Researcher: The target is a YdhG-like domain-containing protein from Chryseobacterium.

Target sequence: MNPIQEYFYRIDEPARSTLLFLRKKILESDPENITETLSFGLPFFKFKKKMLCYLYYSKKHKKHYISFYHGDRLDHPLLISEGRKKFKILLIDENEDLPVELILSLIMEVKKHIKF

Starting nanobody, with each chain numbered sequentially rather than by an antibody scheme: DVQLVESGGGLVQPGGSLRLSCAASGFDISDYAMGWFRQAPGKEREFIGAIIDDFGPVYYAVSEKGRFTISRDNSKNTLYLQMNSLRPEDTAVYYCAAYSDNSLSDDGFNPDYWGQGTLVTVSS

This is the structural model for those sequences.
Amino acid sequence: MNPIQEYFYRIDEPARSTLLFLRKKILESDPENITETLSFGLPFFKFKKKMLCYLYYSKKHKKHYISFYHGDRLDHPLLISEGRKKFKILLIDENEDLPVELILSLIMEVKKHIKF
Amino acid sequence: DVQLVESGGGLVQPGGSLRLSCAASGFDISDYAMGWFRQAPGKEREFIGAIIDDFGPVYYAVSEKGRFTISRDNSKNTLYLQMNSLRPEDTAVYYCAAYSDNSLSDDGFNPDYWGQGTLVTVSS
Repeated sequence: MNPIQEYFYRIDEPARSTLLFLRKKILESDPENITETLSFGLPFFKFKKKMLCYLYYSKKHKKHYISFYHGDRLDHPLLISEGRKKFKILLIDENEDLPVELILSLIMEVKKHIKF
Repeated sequence: DVQLVESGGGLVQPGGSLRLSCAASGFDISDYAMGWFRQAPGKEREFIGAIIDDFGPVYYAVSEKGRFTISRDNSKNTLYLQMNSLRPEDTAVYYCAAYSDNSLSDDGFNPDYWGQGTLVTVSS
């Protein structure tokens, strides 16, 4: 099992299935330009090798989250900075519907701020 | 201009502790992922760990698990490496590094900016 797959399979259900679905939707949204890596032990998604977002777990909130790069340029009521300067996070509630359309729209906004 | 200046290195006995500092100028360290590396004599540069954002993960290389702690003080624009239970094999030049928007890699080996290094010698 590759290291990225192994990361997700160590997560208990129902969060594992939710995060695997999110992973799939992110990659499918732009299969030619979005890649995934395991960076610093975490799943990262990059657009043309530039950082978009990463997945992690918040012990404080007891929830997984997606962290968006260029979060200082993003504006949405569900985004939380918690003192972060360049990132904002969206908490993922494994017991509720995943807001895929919102997440993909935020990724599209991040793409607009990437400088090559 | 971006500068990273490490300090706090020196001679220490086995089992001792040191705190290394990395003072940054020309940018705000809270805006960047920041890392520590080291290079022992005759060896390749080795990744120690990184802070990705202020309240996000701090990643450590497995070989340094539990002995080293990375932190930062944004009010002083300074990154720290606390090293405990030092061993002779920790003797190296220690480098602070910064990752721009574009350079985070799978293993953190390709930062954009480097400090000059500070020597740590662990010897009885």

Modeller: Every structure and every effect on binding here is a computed prediction, not a measurement.

Researcher: Suppose the first step introduces Asn102Ser into the binder's CDR3. What happens to binding?

Modeller: Probably little change, so the starting design remains the incumbent. Asn102 hydrogen-bonds to target Lys50, which the shorter serine only grazes. That bond seems to contribute little.

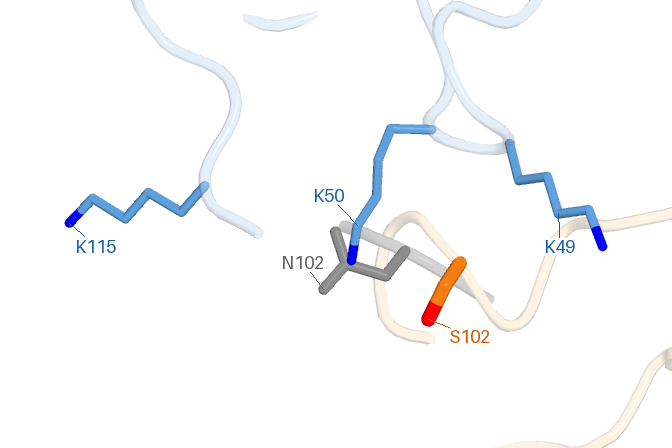
Asn102Ser near target Lys49, Lys50 and Lys115, with the old side chain gray, the new one orange and target residues blue. Throughout, dashed lines are the polar contacts of just the one model drawn; the text follows the consensus of the predictions, so the two can differ.

Researcher: Is Gly108Tyr, also in CDR3, worth pursuing?

Modeller: Not for binding, which is predicted to stay about the same. Gly108 has no stable contact with the target, and the tyrosine cannot be placed reliably, so there is no new interaction to interpret.

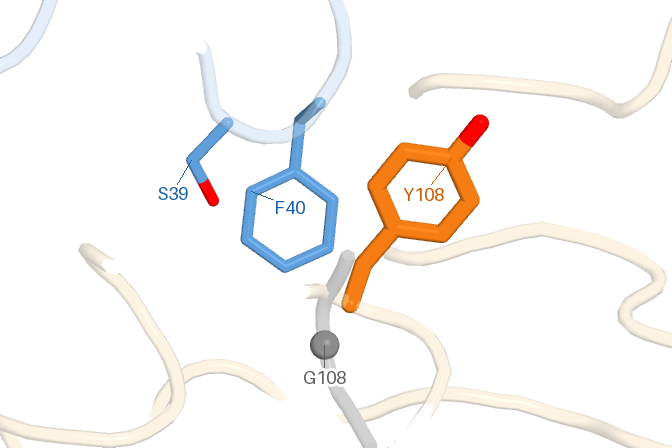
Gly108Tyr with target Ser39 and Phe40.

Researcher: Does Asn102Glu represent an improvement?

Modeller: No, modelled binding is neither better nor worse. The hydrogen bond to target Lys50 becomes a salt bridge. With serine, asparagine and glutamate all faring alike, pairing with this lysine appears optional.

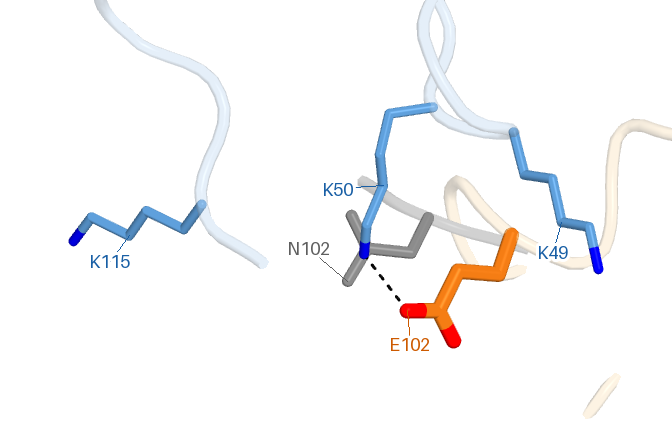
Asn102Glu with target Lys49, Lys50 and Lys115.

Researcher: If we swap in Gly108Glu, does the binder hold on any differently?

Modeller: Yes, it is predicted to hold on better, and this becomes the incumbent. Where glycine offered no lasting contact, glutamate lies against target Phe40 and hydrogen-bonds to its backbone. The backbones of binder Asp31 and Leu104 also gain bonds to target Lys86 and Ser39, respectively, while binder Asn102 releases Lys50. A carboxylate is a good partner for a backbone NH, and may help seat CDR3 here.

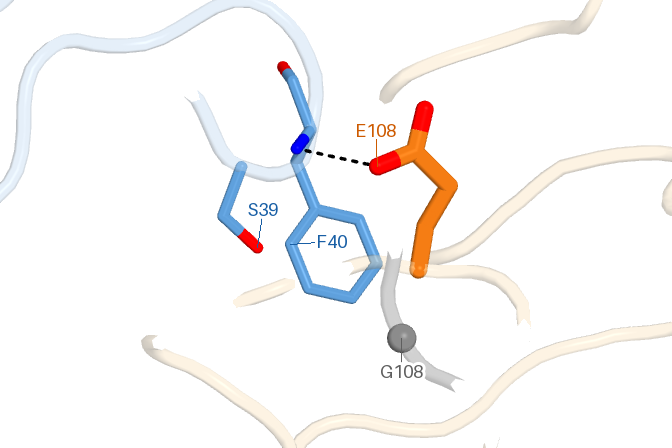
Gly108Glu with target Ser39 and Phe40.

Researcher: How does Ser105Arg, in CDR3, compare with the incumbent?

Modeller: It probably underperforms by a wide margin. Ser105 nestles against target Phe44, Lys46 and Met51, hydrogen-bonding to Lys46 and, through its backbone, to Thr37. Arginine keeps no stable contact. Its long, positive side chain plausibly suits neither the snug site nor the neighbouring lysine.

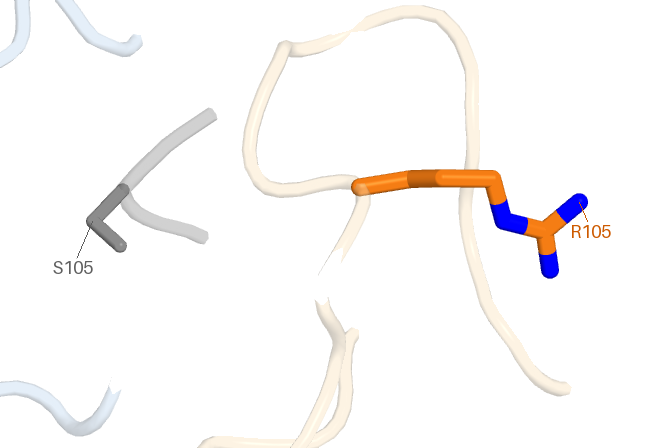
Ser105Arg with the old binder laid onto the new pose and no target residue close enough to draw.

Researcher: What happens to affinity with Asp54Leu in CDR2?

Modeller: Predicted affinity holds steady, and the incumbent stays. Aspartate only brushes target Gly83, whereas leucine rests against it. A loop glycine offers little hydrophobic surface, which may be why the added contact brings no clear gain.

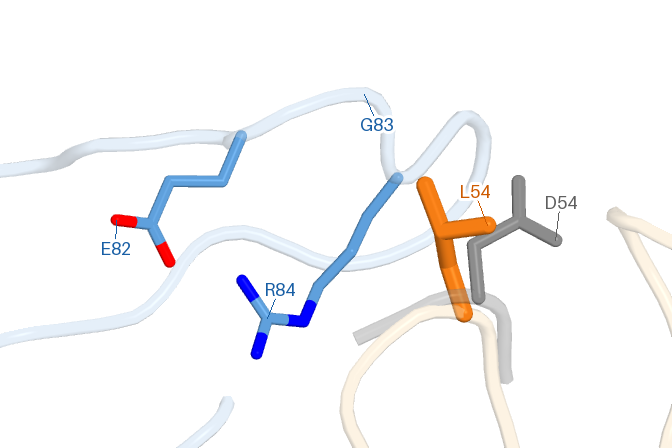
Asp54Leu with target Glu82, Gly83 and Arg84.

Researcher: Suppose Ala50Met goes into CDR2. What happens to binding?

Modeller: It is expected to weaken greatly. Ala50 sits against target Phe40, as do binder Phe47, Ile52 and Tyr99. Methionine may be too large for that cluster, but its placement is uncertain, so crowding is only a guess.

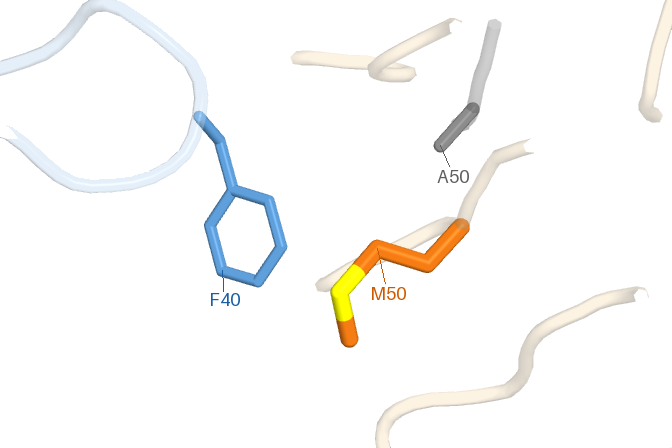
Ala50Met with target Phe40.

Researcher: Is Tyr99Phe, in CDR3, worth pursuing?

Modeller: No, it is predicted to bind far worse. Tyr99 leans on target Phe40, while the phenylalanine has no dependable modelled position. Only a hydroxyl is removed, and the contacts do not explain why it matters so much.

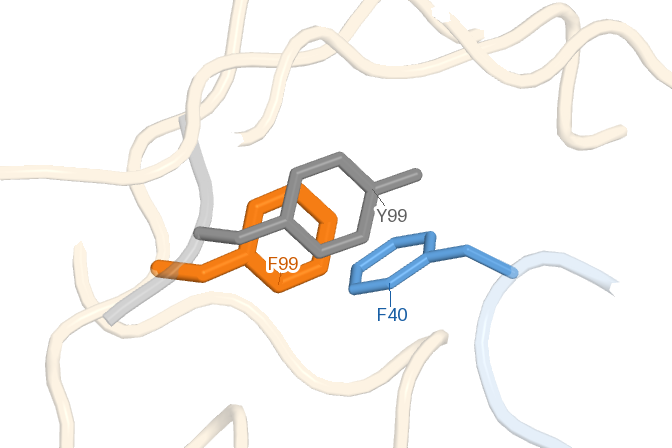
Tyr99Phe with target Phe40.

Researcher: Does Ser105Trp improve binding?

Modeller: No, it is a predicted regression. Tryptophan lies along target Lys46, Lys49 and Lys50, giving up serine's contacts with Phe44 and Met51, and its backbone bond moves from Thr37 to Lys46. Next door, binder Leu104 loses target Ser39 and Phe44. The bulky ring seems to dislodge this stretch of CDR3.

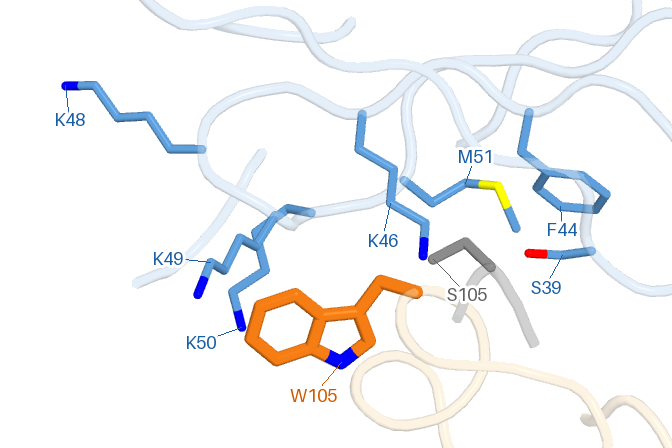
Ser105Trp with target Ser39, Phe44, Lys46, Lys48, Lys49, Lys50 and Met51.

Researcher: If this step swaps Gly56Glu into CDR2, does the hold change?

Modeller: Yes, the modelled hold is far better, making this the incumbent. Glycine merely skims target Tyr54, Tyr65 and Arg84. Glutamate reaches target Ser58, on a strand, touching it and forming a hydrogen bond. Binder Val58 also replaces Pro57 against target Tyr56, among other shifts. The gain plausibly comes from giving CDR2 a polar anchor where it had no side chain.

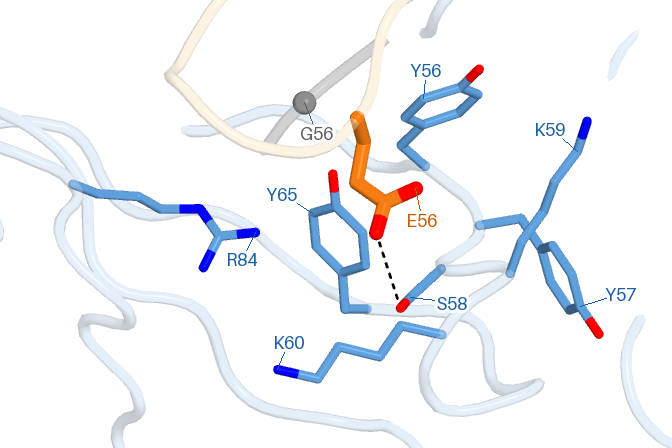
Gly56Glu with target Tyr56, Tyr57, Ser58, Lys59, Lys60, Tyr65 and Arg84.

Researcher: How does the adjacent substitution, Phe55Gly, compare with that incumbent?

Modeller: It probably outperforms it by a large margin, and is carried forward. The phenyl ring rests on target Glu82 and Arg84, which glycine hardly reaches. However, binder Asp53 trades its salt bridge with Arg84 for hydrogen bonds to the backbone of target Lys85 and Lys86. Losing the ring, or gaining glycine's flexibility, may let Asp53 settle into that target loop.

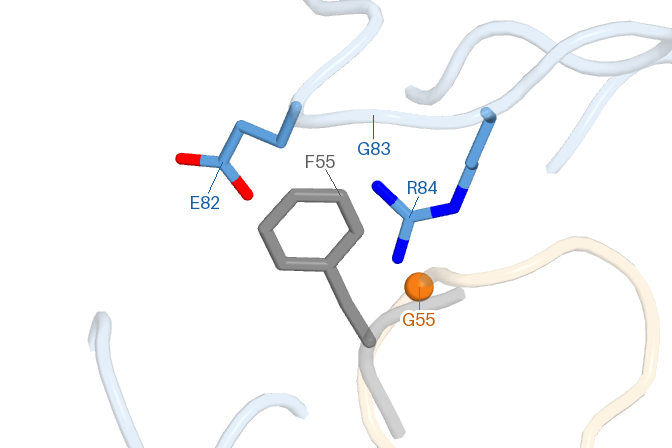
Phe55Gly with target Glu82, Gly83 and Arg84.

Researcher: What happens to affinity with Glu108Ile in CDR3?

Modeller: Computed affinity falls sharply. Isoleucine still touches target Phe40, but its side chain cannot hydrogen-bond to the backbone there. Binder Leu104 and Ser105 also lose contact with target Phe44. Packing alone appears insufficient at this position.

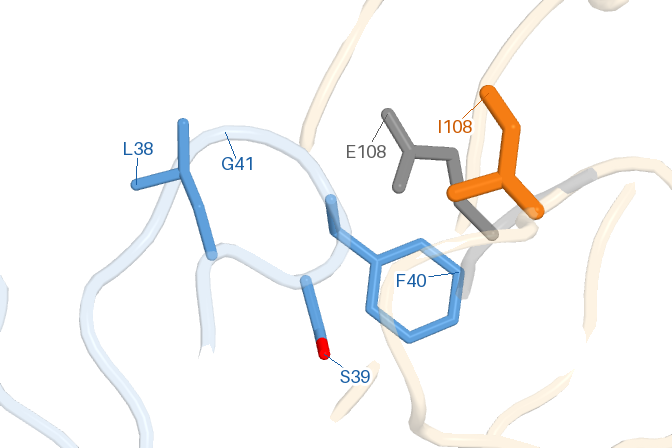
Glu108Ile with target Leu38, Ser39, Phe40 and Gly41.

Researcher: Suppose Asp31Tyr is introduced into CDR1. How does binding respond?

Modeller: It is predicted to weaken. Tyrosine keeps the backbone bond to target Lys86 and lies against Lys85 and Lys86, but forfeits the salt bridge to Lys85. Binder Asp53 also leaves the backbone of those lysines and returns to target Arg84. A negative charge seems to suit this basic loop better than a ring.

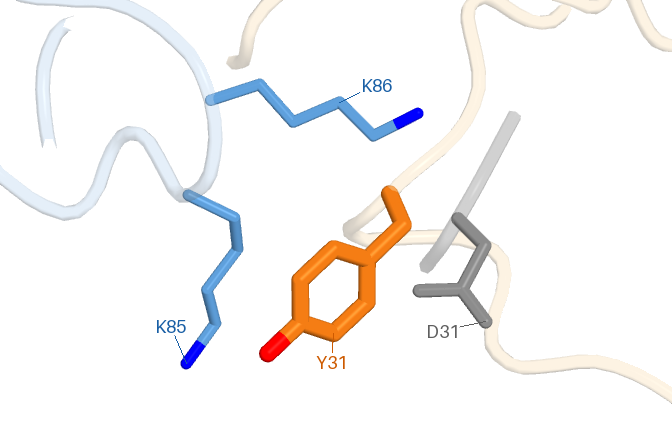
Asp31Tyr with target Lys85 and Lys86.

Researcher: Is Leu104Asp, in CDR3, worth pursuing?

Modeller: No, its predicted binding is far worse. Leucine fits against target Phe40, Phe44 and Met51 while its backbone bonds to Ser39. Aspartate holds none of these, probably because burying a charge in a hydrophobic patch is costly.

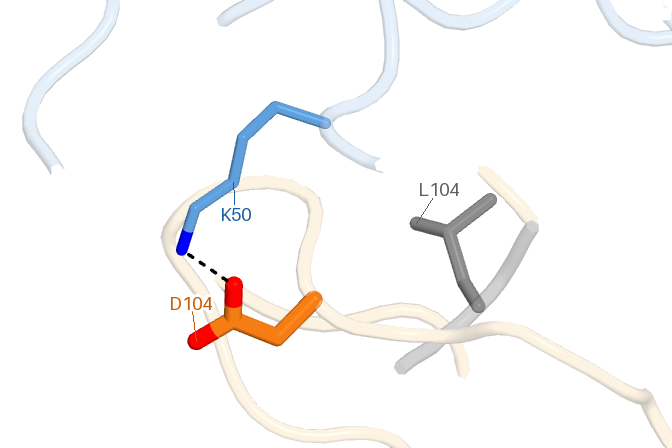
Leu104Asp with target Lys50, the old binder laid onto the new pose.

Researcher: Does Gly55His, in CDR2, represent an improvement?

Modeller: No, a large regression is predicted. Histidine meets target Glu82 and Arg84 more fully than glycine and bonds to the Glu82 backbone. Yet binder Asp53 again exchanges its bonds to target Lys85 and Lys86 for the Arg84 salt bridge. As with phenylalanine, a ring here seems to cost more through Asp53 than it earns directly.

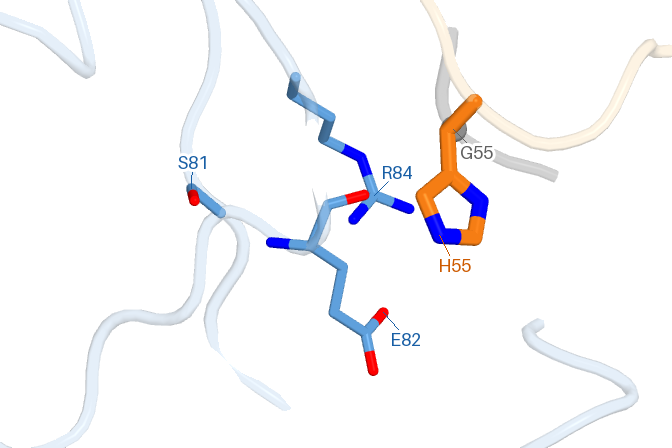
Gly55His with target Ser81, Glu82 and Arg84.

Researcher: If we swap in Leu104Phe, does the binder hold on differently?

Modeller: Yes, it is expected to lose much of its hold. Phenylalanine keeps leucine's contacts and adds target Phe87. Meanwhile binder Ile52 loses Phe87, and binder Asp53 loses its bonds to the Lys85 and Lys86 backbone. The larger ring may intrude on space that CDR2 needs.

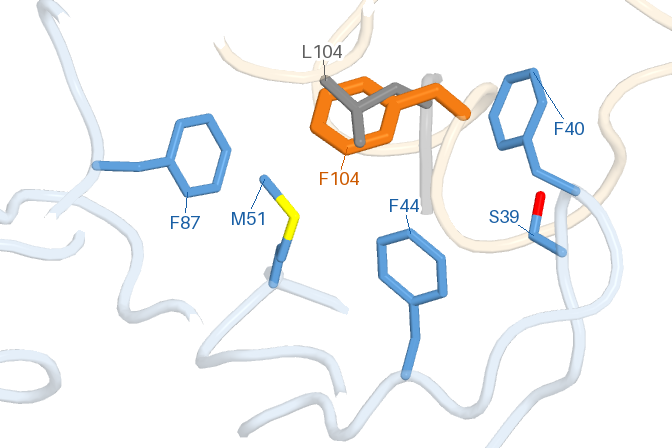
Leu104Phe with target Ser39, Phe40, Phe44, Met51 and Phe87.

Researcher: How does Asp107Ser, in CDR3, fare against the incumbent?

Modeller: It probably underperforms. Aspartate scarcely contacts target Ser39, whereas serine bonds to it through its own backbone. Elsewhere, binder Glu56 loses its hydrogen bond to target Ser58, and binder Val58 leaves target Leu42. Those losses may outweigh the gain, though the contacts do not show how the change reaches CDR2.

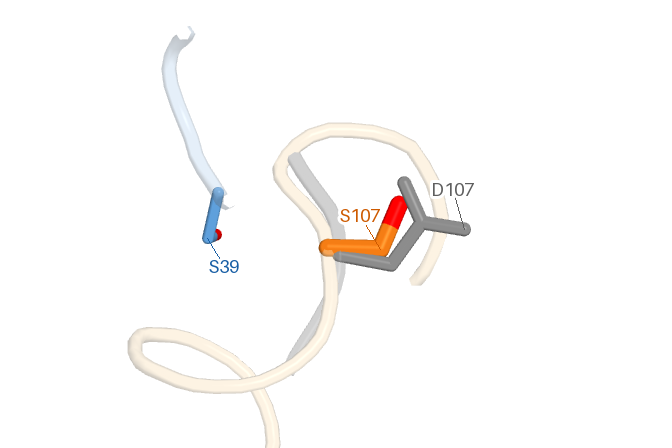
Asp107Ser with target Ser39.

Researcher: What happens to affinity when Ser105Ala is introduced?

Modeller: Predicted affinity drops steeply. Alanine retains the backbone bond to target Thr37 and the contacts with Phe44, Lys46 and Met51, so the local picture does not explain it. Farther off, binder Glu56 shifts from target Ser58 and Lys59 toward Tyr65 and Arg84. Small size alone seems inadequate, and the serine hydroxyl may matter.

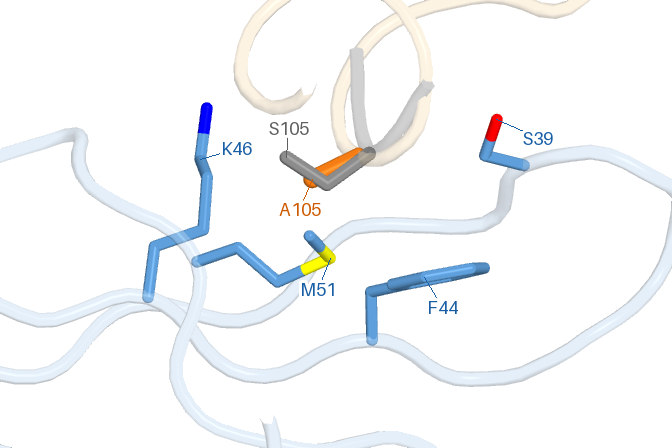
Ser105Ala with target Ser39, Phe44, Lys46 and Met51.

Researcher: Suppose Glu108Arg goes in. What happens to binding?

Modeller: It is predicted to weaken greatly. Like isoleucine, arginine touches target Phe40 without bonding to its backbone, and binder Leu104 loses target Phe44. This suggests that glutamate's ability to accept a hydrogen bond matters more than its length.

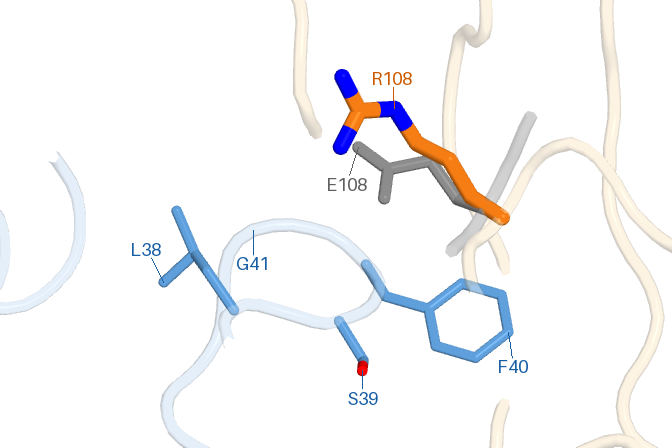
Glu108Arg with target Leu38, Ser39, Phe40 and Gly41.

Researcher: Which design ranks best overall?

Modeller: The one carrying Gly108Glu, Gly56Glu and Phe55Gly. It is predicted to bind far better than the start, with a confidently modelled interface.

Its sequence: DVQLVESGGGLVQPGGSLRLSCAASGFDISDYAMGWFRQAPGKEREFIGAIIDDGEPVYYAVSEKGRFTISRDNSKNTLYLQMNSLRPEDTAVYYCAAYSDNSLSDDEFNPDYWGQGTLVTVSS

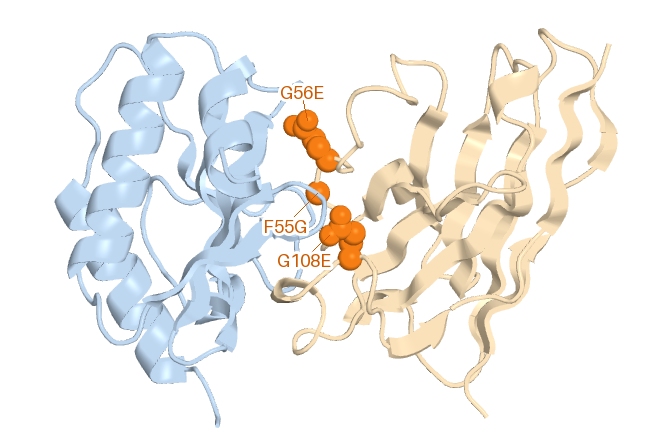
The whole final complex, target pale blue and binder pale orange, with side chains that differ from the start as orange spheres.

Researcher: What does this target want from a binder?

Modeller: The predictions favor a closely fitted hydrophobic cluster around target Phe40, formed by binder Phe47, Ala50, Ile52, Tyr99 and Leu104. Among the variants compared, that means small alanine at 50, tyrosine with its hydroxyl at 99, leucine at 104 and, beside it, serine at 105 against target Phe44 and Met51.

Around that core they favor acidic binder side chains with specific target partners: Glu108 with the Phe40 backbone, Glu56 with Ser58, Asp31 with Lys85, and Asp53 with the backbone from Lys85 to Phe87, apparently helped by glycine at binder position 55. Charge is not rewarded everywhere, since adding an acid at binder position 102 or removing one at 54 changes little.

On the binder, the predictions argue against rings at 55, extra bulk at 50, 104 or 105, a negative charge at 104, and giving up the acids at 31, 107 or 108. Even Tyr99Phe and Ser105Ala are costly. Several substitutions add a local contact yet rank lower as other contacts are lost, so each is best judged across the whole interface.